# An antibody Fv against a Microcystis DUF2283 protein

The starting design is an antibody Fv whose heavy chain (HC) and light chain (LC) sit together over an acidic strand of a DUF2283 domain-containing protein from Microcystis aeruginosa. Every structure and binding outcome here comes from computation, with nothing measured in the laboratory.

Target sequence: MYTGLGKLSIQSEKWRSGVVMFLNVKFCYEIQHFWAITSINIQSYLNFAKMIHALPQQDFWTAYDAKADILYINFYQPSLPADDSELTDNDVIIRYQADKIIGLSILNVSKIQSSQ

Starting design: VH: EVQLVESGGGLVQPKGSLKLSCAASGFDISEYRMNWVRQAPGKGLEWVARIVIINGKPVTYYADSVKDRFTISRDDSQSMLYLQMNNLKTEDTAMYYCVRSSFAYWGQGTSVTVSS VL: DIQMTQSPASLSASVGETVTITCRASGNINGMLAWFQQKQGKSPQLLVYNVNTLEDGVPSRFSGSGSGTQYSLKINSLQPEDFGSYYCQHNYLNQRTFGGGTKLEIK

Numbering runs sequentially along each chain, not by an antibody scheme. Residues marked HC or LC belong to the antibody, and unmarked ones to the target.

The strand runs from Asp83 to Thr88. HC Arg50 and LC Arg96 form salt bridges with Asp84 and Glu86, while HC Arg33 pairs with Asp84 and with Asp99 in a nearby loop. LC Asn91, LC Leu93 and LC Asn94 hydrogen-bond along the strand at Ser85 and Leu87, and LC Met32 lies across Ala82 to Ser85. Each variant is built on the current lead and compared with it, beginning with this design.

## The acidic strand and its border

Is predicted binding lower or higher after mutating HC Arg50 to Trp? Lower. The arginine, in CDR-H2, reaches the carboxylates of Asp84 and Glu86, whereas the tryptophan variant cannot be placed on the target with confidence. A bulky, neutral ring is probably a poor substitute for a positive charge among these acids.

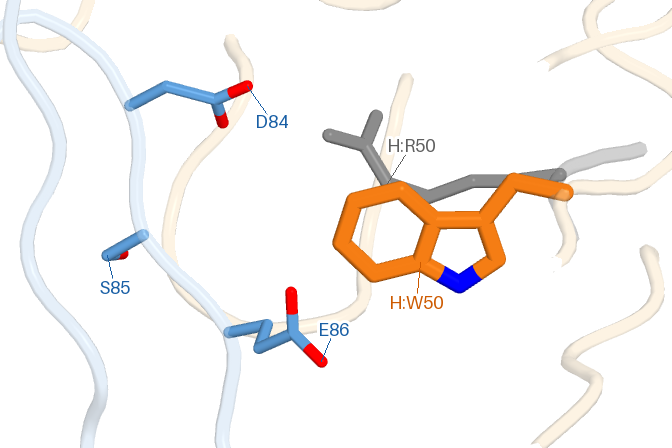
HC Arg50 to Trp beside Asp84, Ser85 and Glu86, with the old side chain in gray, the new one in orange and target residues in blue. In every panel, a dashed line is a polar contact in that particular model; the description keeps to bonds found in a majority of the models.

Could mutating LC Tyr49 to Ala boost affinity? No, predicted binding stays level. This framework tyrosine only grazes Asp83, and alanine makes no lasting contact. The ring seems to contribute little here, and the current lead keeps it.

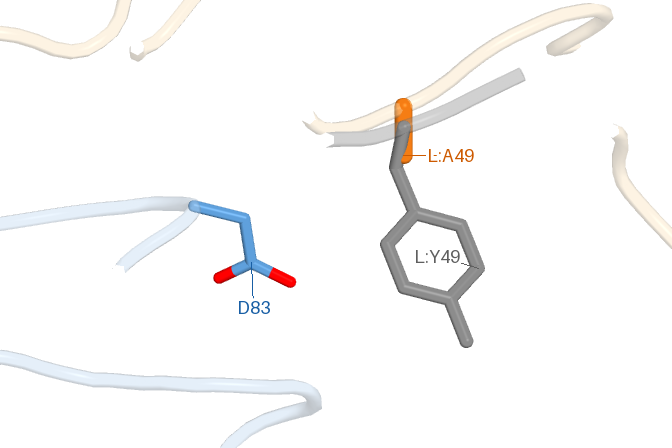
LC Tyr49 to Ala, shown with Asp83.

Is the effect of HC Arg50 to Pro on predicted affinity positive, negative or null? Strongly negative. Proline cannot make the salt bridges to Asp84 and Glu86, and no reliable binding pose emerges. It also restricts the backbone and lacks an amide hydrogen, which may explain why it fares worse than tryptophan.

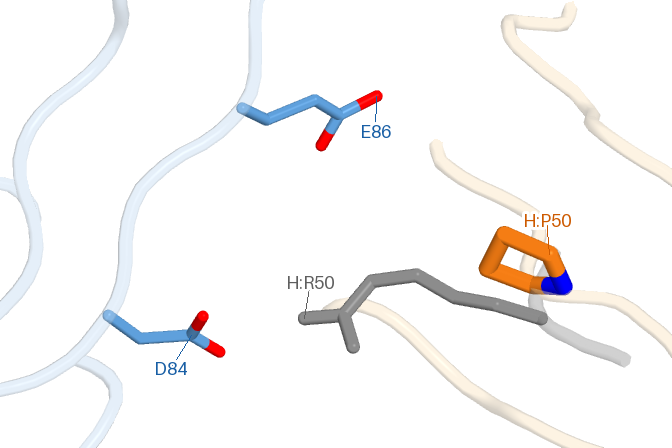
HC Arg50 to Pro, shown with Asp84 and Glu86.

How does HC Arg50 to His, together with LC Leu93 to Asp, look for binding? Poor: predicted binding deteriorates. Histidine is shorter than arginine and mostly neutral at physiological pH, so it is unlikely to replace the salt bridges. In CDR-L3, aspartate puts a negative charge where leucine rests against Ile93 and hydrogen-bonds to Ser85 through its backbone. The variant's pose is uncertain, and either mutation could be responsible.

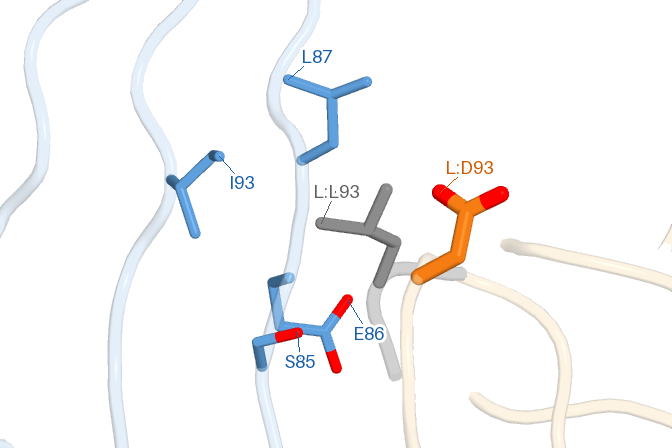
LC Leu93 to Asp, shown with Ser85, Glu86, Leu87 and Ile93.

## CDR-H1 and the aspartates

Does HC Arg33 to Lys undermine what the current lead does well? No, it keeps pace in predicted binding. Lysine preserves the salt bridges to Asp84 and Asp99, and leans on Glu86 where arginine leans on Tyr96. LC Asn50 gains a hydrogen bond to the Ala82 backbone, while LC Asn91 loses its contacts with Asp84 and Ser85, and LC Met32 slips off Ser85. Either long, positive side chain appears to serve, and arginine stays.

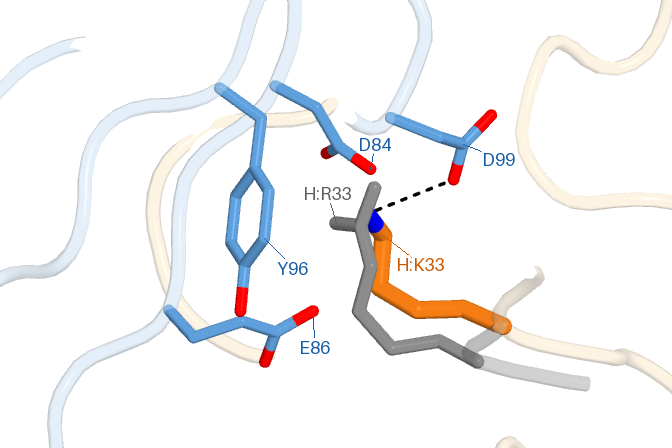
HC Arg33 to Lys, shown with Asp84, Glu86, Tyr96 and Asp99.

Is predicted binding lower or higher after HC Tyr32 to Ile with HC Arg33 to Leu? Much lower. The tyrosine lies against Asp99, and the arginine links that residue to Asp84. With aliphatic side chains in their place, the model finds no convincing pose. The missing charge is a likely cause, though this variant cannot separate the mutations.

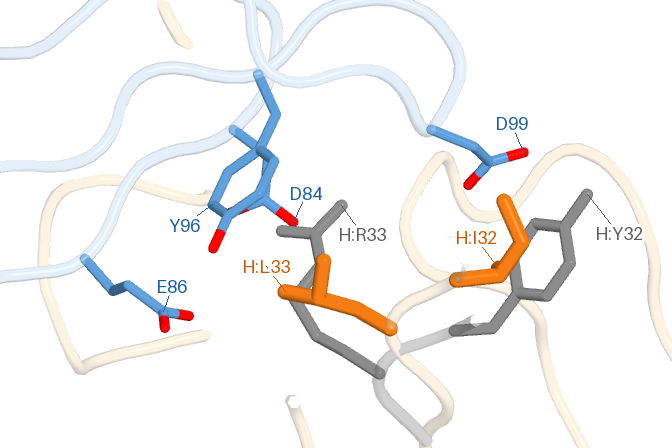
HC Tyr32 to Ile and HC Arg33 to Leu, shown with Asp84, Glu86, Tyr96 and Asp99.

Could HC Arg33 to Thr boost affinity? No, it is predicted to reduce binding sharply. Threonine is polar, but too short and uncharged to reproduce the bridges to Asp84 and Asp99, and the pose becomes unreliable. Since lysine is tolerated, this lone mutation suggests that the position needs positive charge with enough reach.

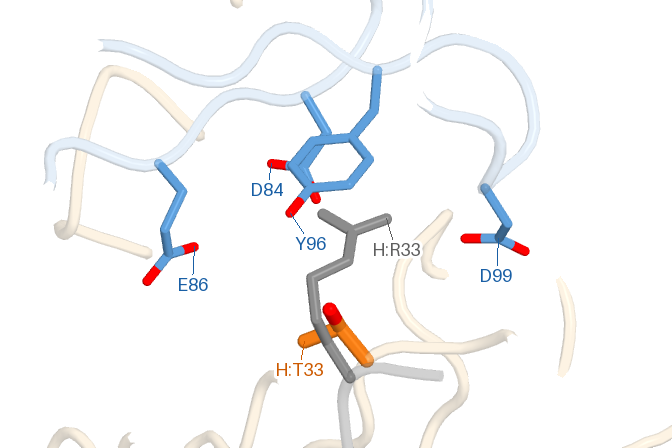
HC Arg33 to Thr, shown with Asp84, Glu86, Tyr96 and Asp99.

Is the predicted effect of HC Arg33 to Met, paired with LC Met32 to Tyr, positive, negative or null? Negative. Methionine offers much of arginine's length but no charge for the aspartates. In CDR-L1, tyrosine puts a rigid ring where a flexible chain follows Ala82 to Ser85. No dependable pose results. The loss fits a need for charge at HC position 33, but leaves the tyrosine's own effect unknown.

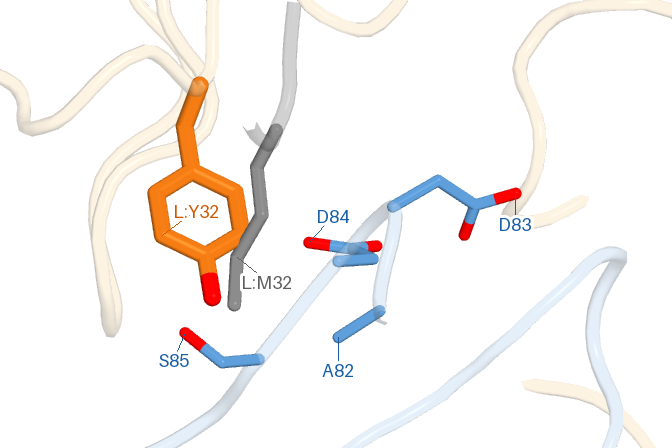
LC Met32 to Tyr, shown with Ala82, Asp83, Asp84 and Ser85.

## Light-chain contacts along the strand

How does HC Asn55 to Thr with LC Asn94 to Phe look for binding? Poor, with predicted binding falling. HC position 55, in CDR-H2, has no steady contact before or after. LC Phe94 still touches Leu87, but its ring cannot make asparagine's hydrogen bond to that residue's backbone. HC Arg33 settles against Asp84, yet the HC Arg50 bridge to Asp84 and the LC Asn91 backbone bond to Ser85 disappear. Phenylalanine is the likelier culprit, although it is not tested alone.

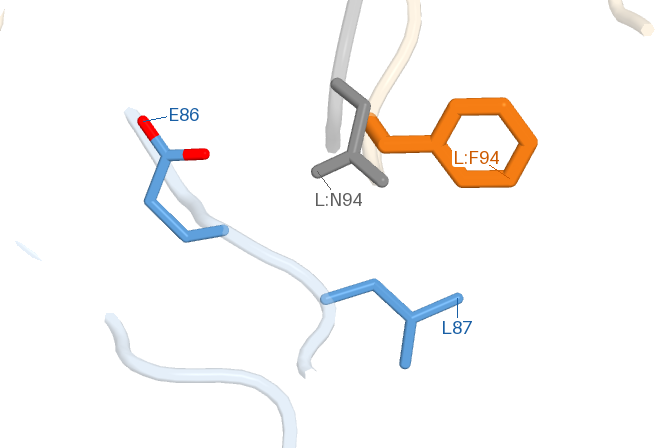
LC Asn94 to Phe, shown with Glu86 and Leu87.

Does LC Asn50 to Gln undermine the current lead? No, predicted binding holds about even. This CDR-L2 asparagine sits against Pro81 and Asp83. The longer glutamine touches Ala82 and Asp83 and hydrogen-bonds to the backbone of Pro81 and Ala82, while LC Asn91 gains a bond to Asp84. However, HC Arg50 loses its bridge to Asp84, and both LC Met32 and LC Asn91 lose hold of Ser85. Gains and losses may cancel, and the mutation is not kept.

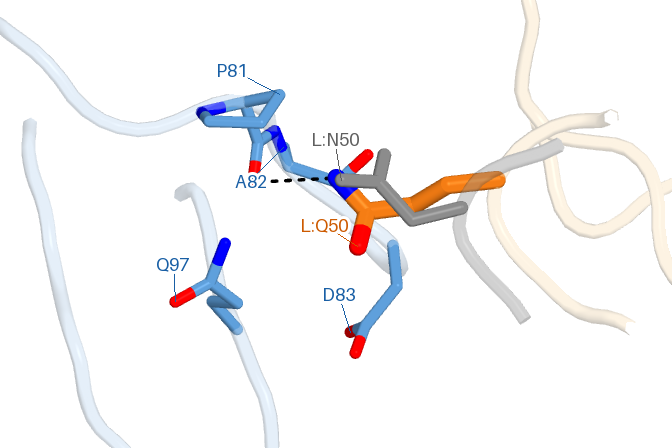
LC Asn50 to Gln, shown with Pro81, Ala82, Asp83 and Gln97.

Is predicted binding lower or higher after LC Asn50 to Ala? Higher. Alanine gives up the Pro81 contact and stays against Asp83, while HC Arg100 in CDR-H3 gains a salt bridge to Asp99. A small side chain may let the Fv settle more favorably than either amide does, so an extra hydrogen bond is not necessarily what this spot needs. This variant becomes the current lead.

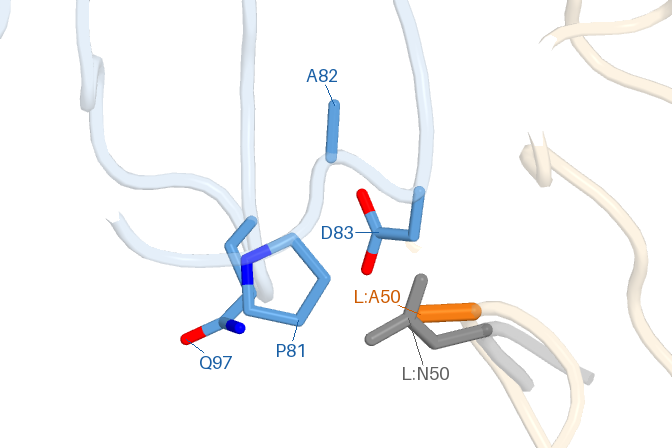
LC Asn50 to Ala, shown with Pro81, Ala82, Asp83 and Gln97.

Could LC Gly31 to Trp boost affinity? No, it likely reduces binding in the model. Glycine and tryptophan alike only brush Ala82, so the contacts do not explain the drop. CDR-L1 may depend on glycine's backbone freedom, and the glycine stays.

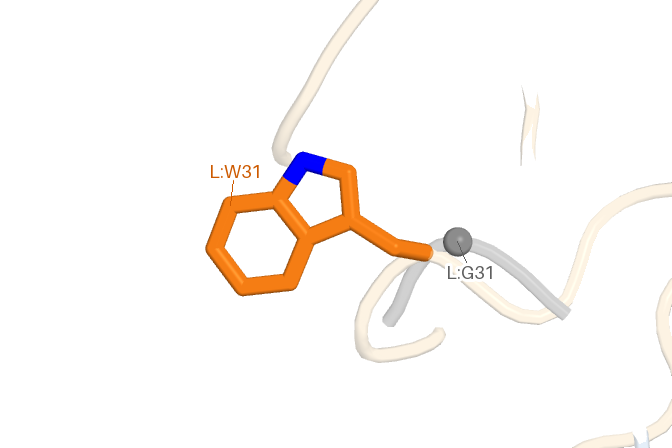
LC Gly31 to Trp, with no target residue close enough to be drawn.

## The charged center and the surrounding loops

Is the effect of LC Arg96 to Lys on predicted affinity positive, negative or null? Positive. In the current lead, this CDR-L3 arginine forms a salt bridge with Asp84 and a hydrogen bond to the Ser85 backbone, and lysine does the same. The contacts therefore leave the gain unexplained, though the smaller charged tip may fit more easily. The mutation joins LC Ala50 in the current lead.

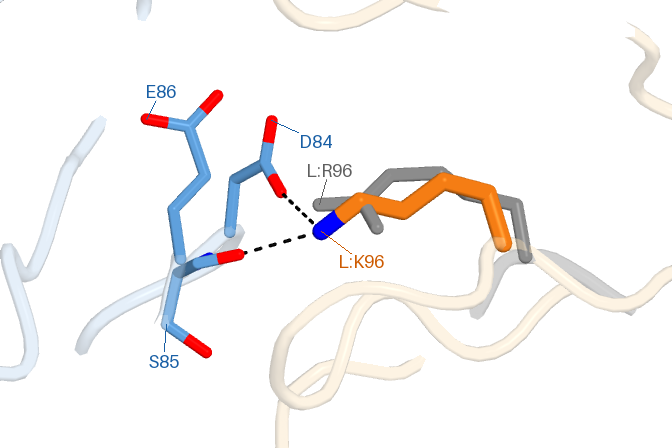
LC Arg96 to Lys, shown with Asp84, Ser85 and Glu86.

How does HC Arg33 to Glu with LC Lys96 to Gln look for binding? Very poor: predicted binding deteriorates badly. Both original side chains pair with Asp84. Glutamate brings a like charge toward it, glutamine brings none, and no credible pose remains. Repulsion and lost salt bridges plausibly combine, in shares that this variant cannot reveal.

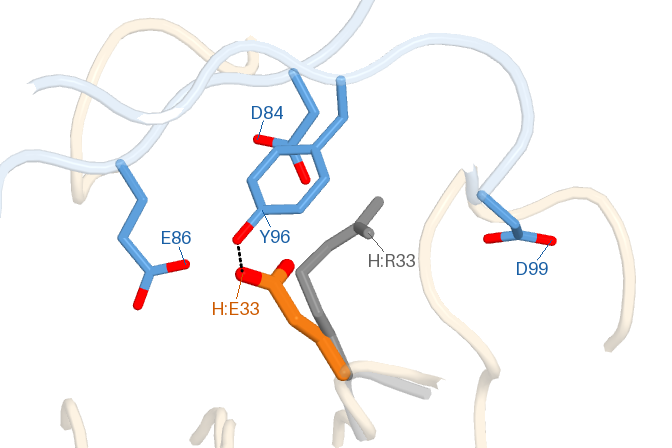
HC Arg33 to Glu, shown with Asp84, Glu86, Tyr96 and Asp99.

Does HC Asn55 to Gly undermine the current lead? No, it is predicted to keep pace. Neither residue holds a contact with the target, and asparagine is retained. This tolerance adds some support to blaming LC Phe94 for the earlier paired loss, although glycine is not a direct test of threonine.

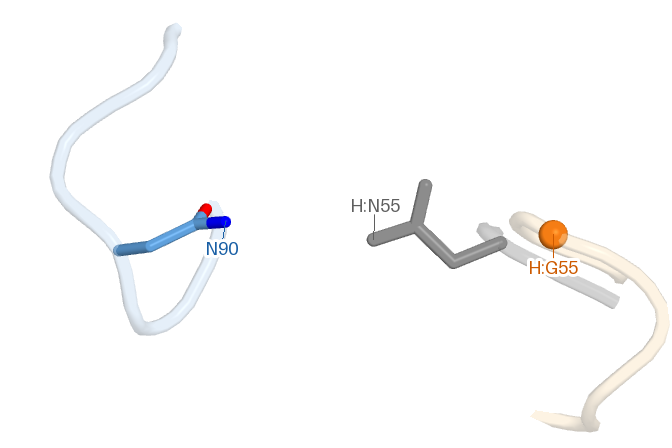
HC Asn55 to Gly, shown with Asn90.

Is predicted binding lower or higher after HC Arg50 to Tyr? Lower. Tyrosine rests against Glu86 but forfeits the salt bridges to it and to Asp84. HC Arg33 picks up a bridge to Glu86, and HC Tyr61 trades its Glu86 contact for a hydrogen bond to the Leu87 backbone. These adjustments apparently fall short, consistent with the other replacements that remove this positive charge.

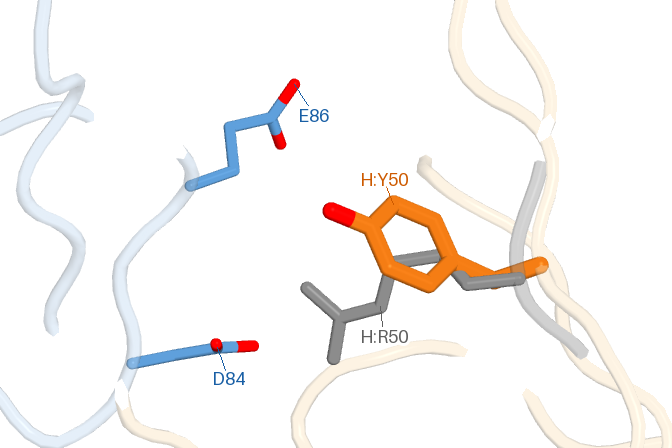
HC Arg50 to Tyr, shown with Asp84 and Glu86.

Could LC Met32 to Glu with LC Thr53 to Lys boost affinity? Yes, binding is predicted to improve. Glutamate keeps methionine's contacts with Ala82, Asp83 and Asp84, and adds hydrogen bonds to the side chain and backbone of Ser85. In CDR-L2, lysine reaches Pro81 where threonine makes no steady contact, and HC Arg33 regains its bridge to Asp99. An acid may be acceptable beside this acidic strand because it finds hydrogen-bond donors, but neither mutation can take the credit alone. Both are carried forward.

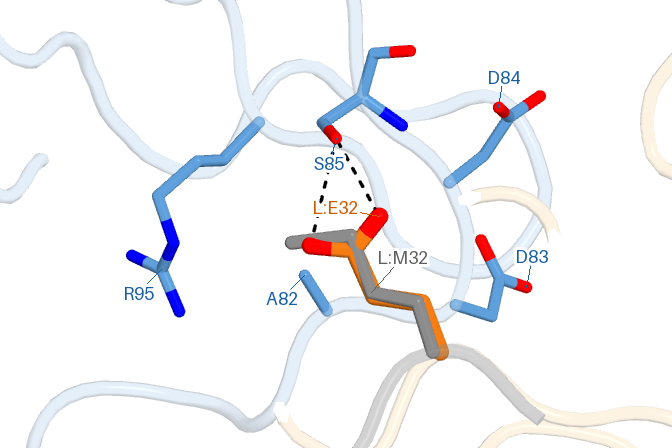
LC Met32 to Glu, shown with Ala82, Asp83, Asp84, Ser85 and Arg95.

## What the target asks of a binder

The best design overall carries LC Met32 to Glu, LC Asn50 to Ala, LC Thr53 to Lys and LC Arg96 to Lys, with the heavy chain unchanged. Its interface is modelled with confidence, and its predicted binding is far better than that of the starting design.

Final design: VH: EVQLVESGGGLVQPKGSLKLSCAASGFDISEYRMNWVRQAPGKGLEWVARIVIINGKPVTYYADSVKDRFTISRDDSQSMLYLQMNNLKTEDTAMYYCVRSSFAYWGQGTSVTVSS VL: DIQMTQSPASLSASVGETVTITCRASGNINGELAWFQQKQGKSPQLLVYAVNKLEDGVPSRFSGSGSGTQYSLKINSLQPEDFGSYYCQHNYLNQKTFGGGTKLEIK

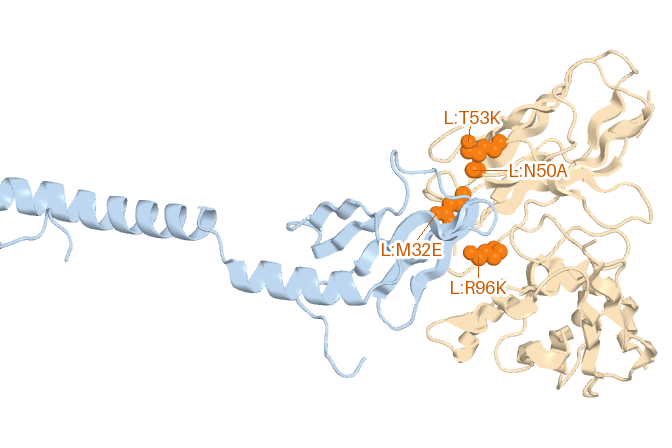
The whole final complex, with the target in pale blue, the antibody in pale orange and side chains that differ from the start as orange spheres.

The predictions favor long, positive side chains around Asp84, Glu86 and Asp99. That means arginine at HC position 50, arginine or lysine at HC position 33, and preferably lysine at LC position 96. They also favor keeping the CDR-L3 hydrogen bonds along the strand, from LC Asn91 and LC Leu93 to Ser85 and from LC Asn94 to Leu87.

Toward Pro81 and Asp83, the preferred choices are a small residue at LC position 50 and, as a pair, LC Glu32 and LC Lys53. LC Tyr49 tolerates alanine and HC Asn55 tolerates glycine. The predictions argue against neutral or acidic replacements at HC positions 33 and 50, tryptophan at LC position 31 and, less certainly, an aromatic ring in place of LC Asn94.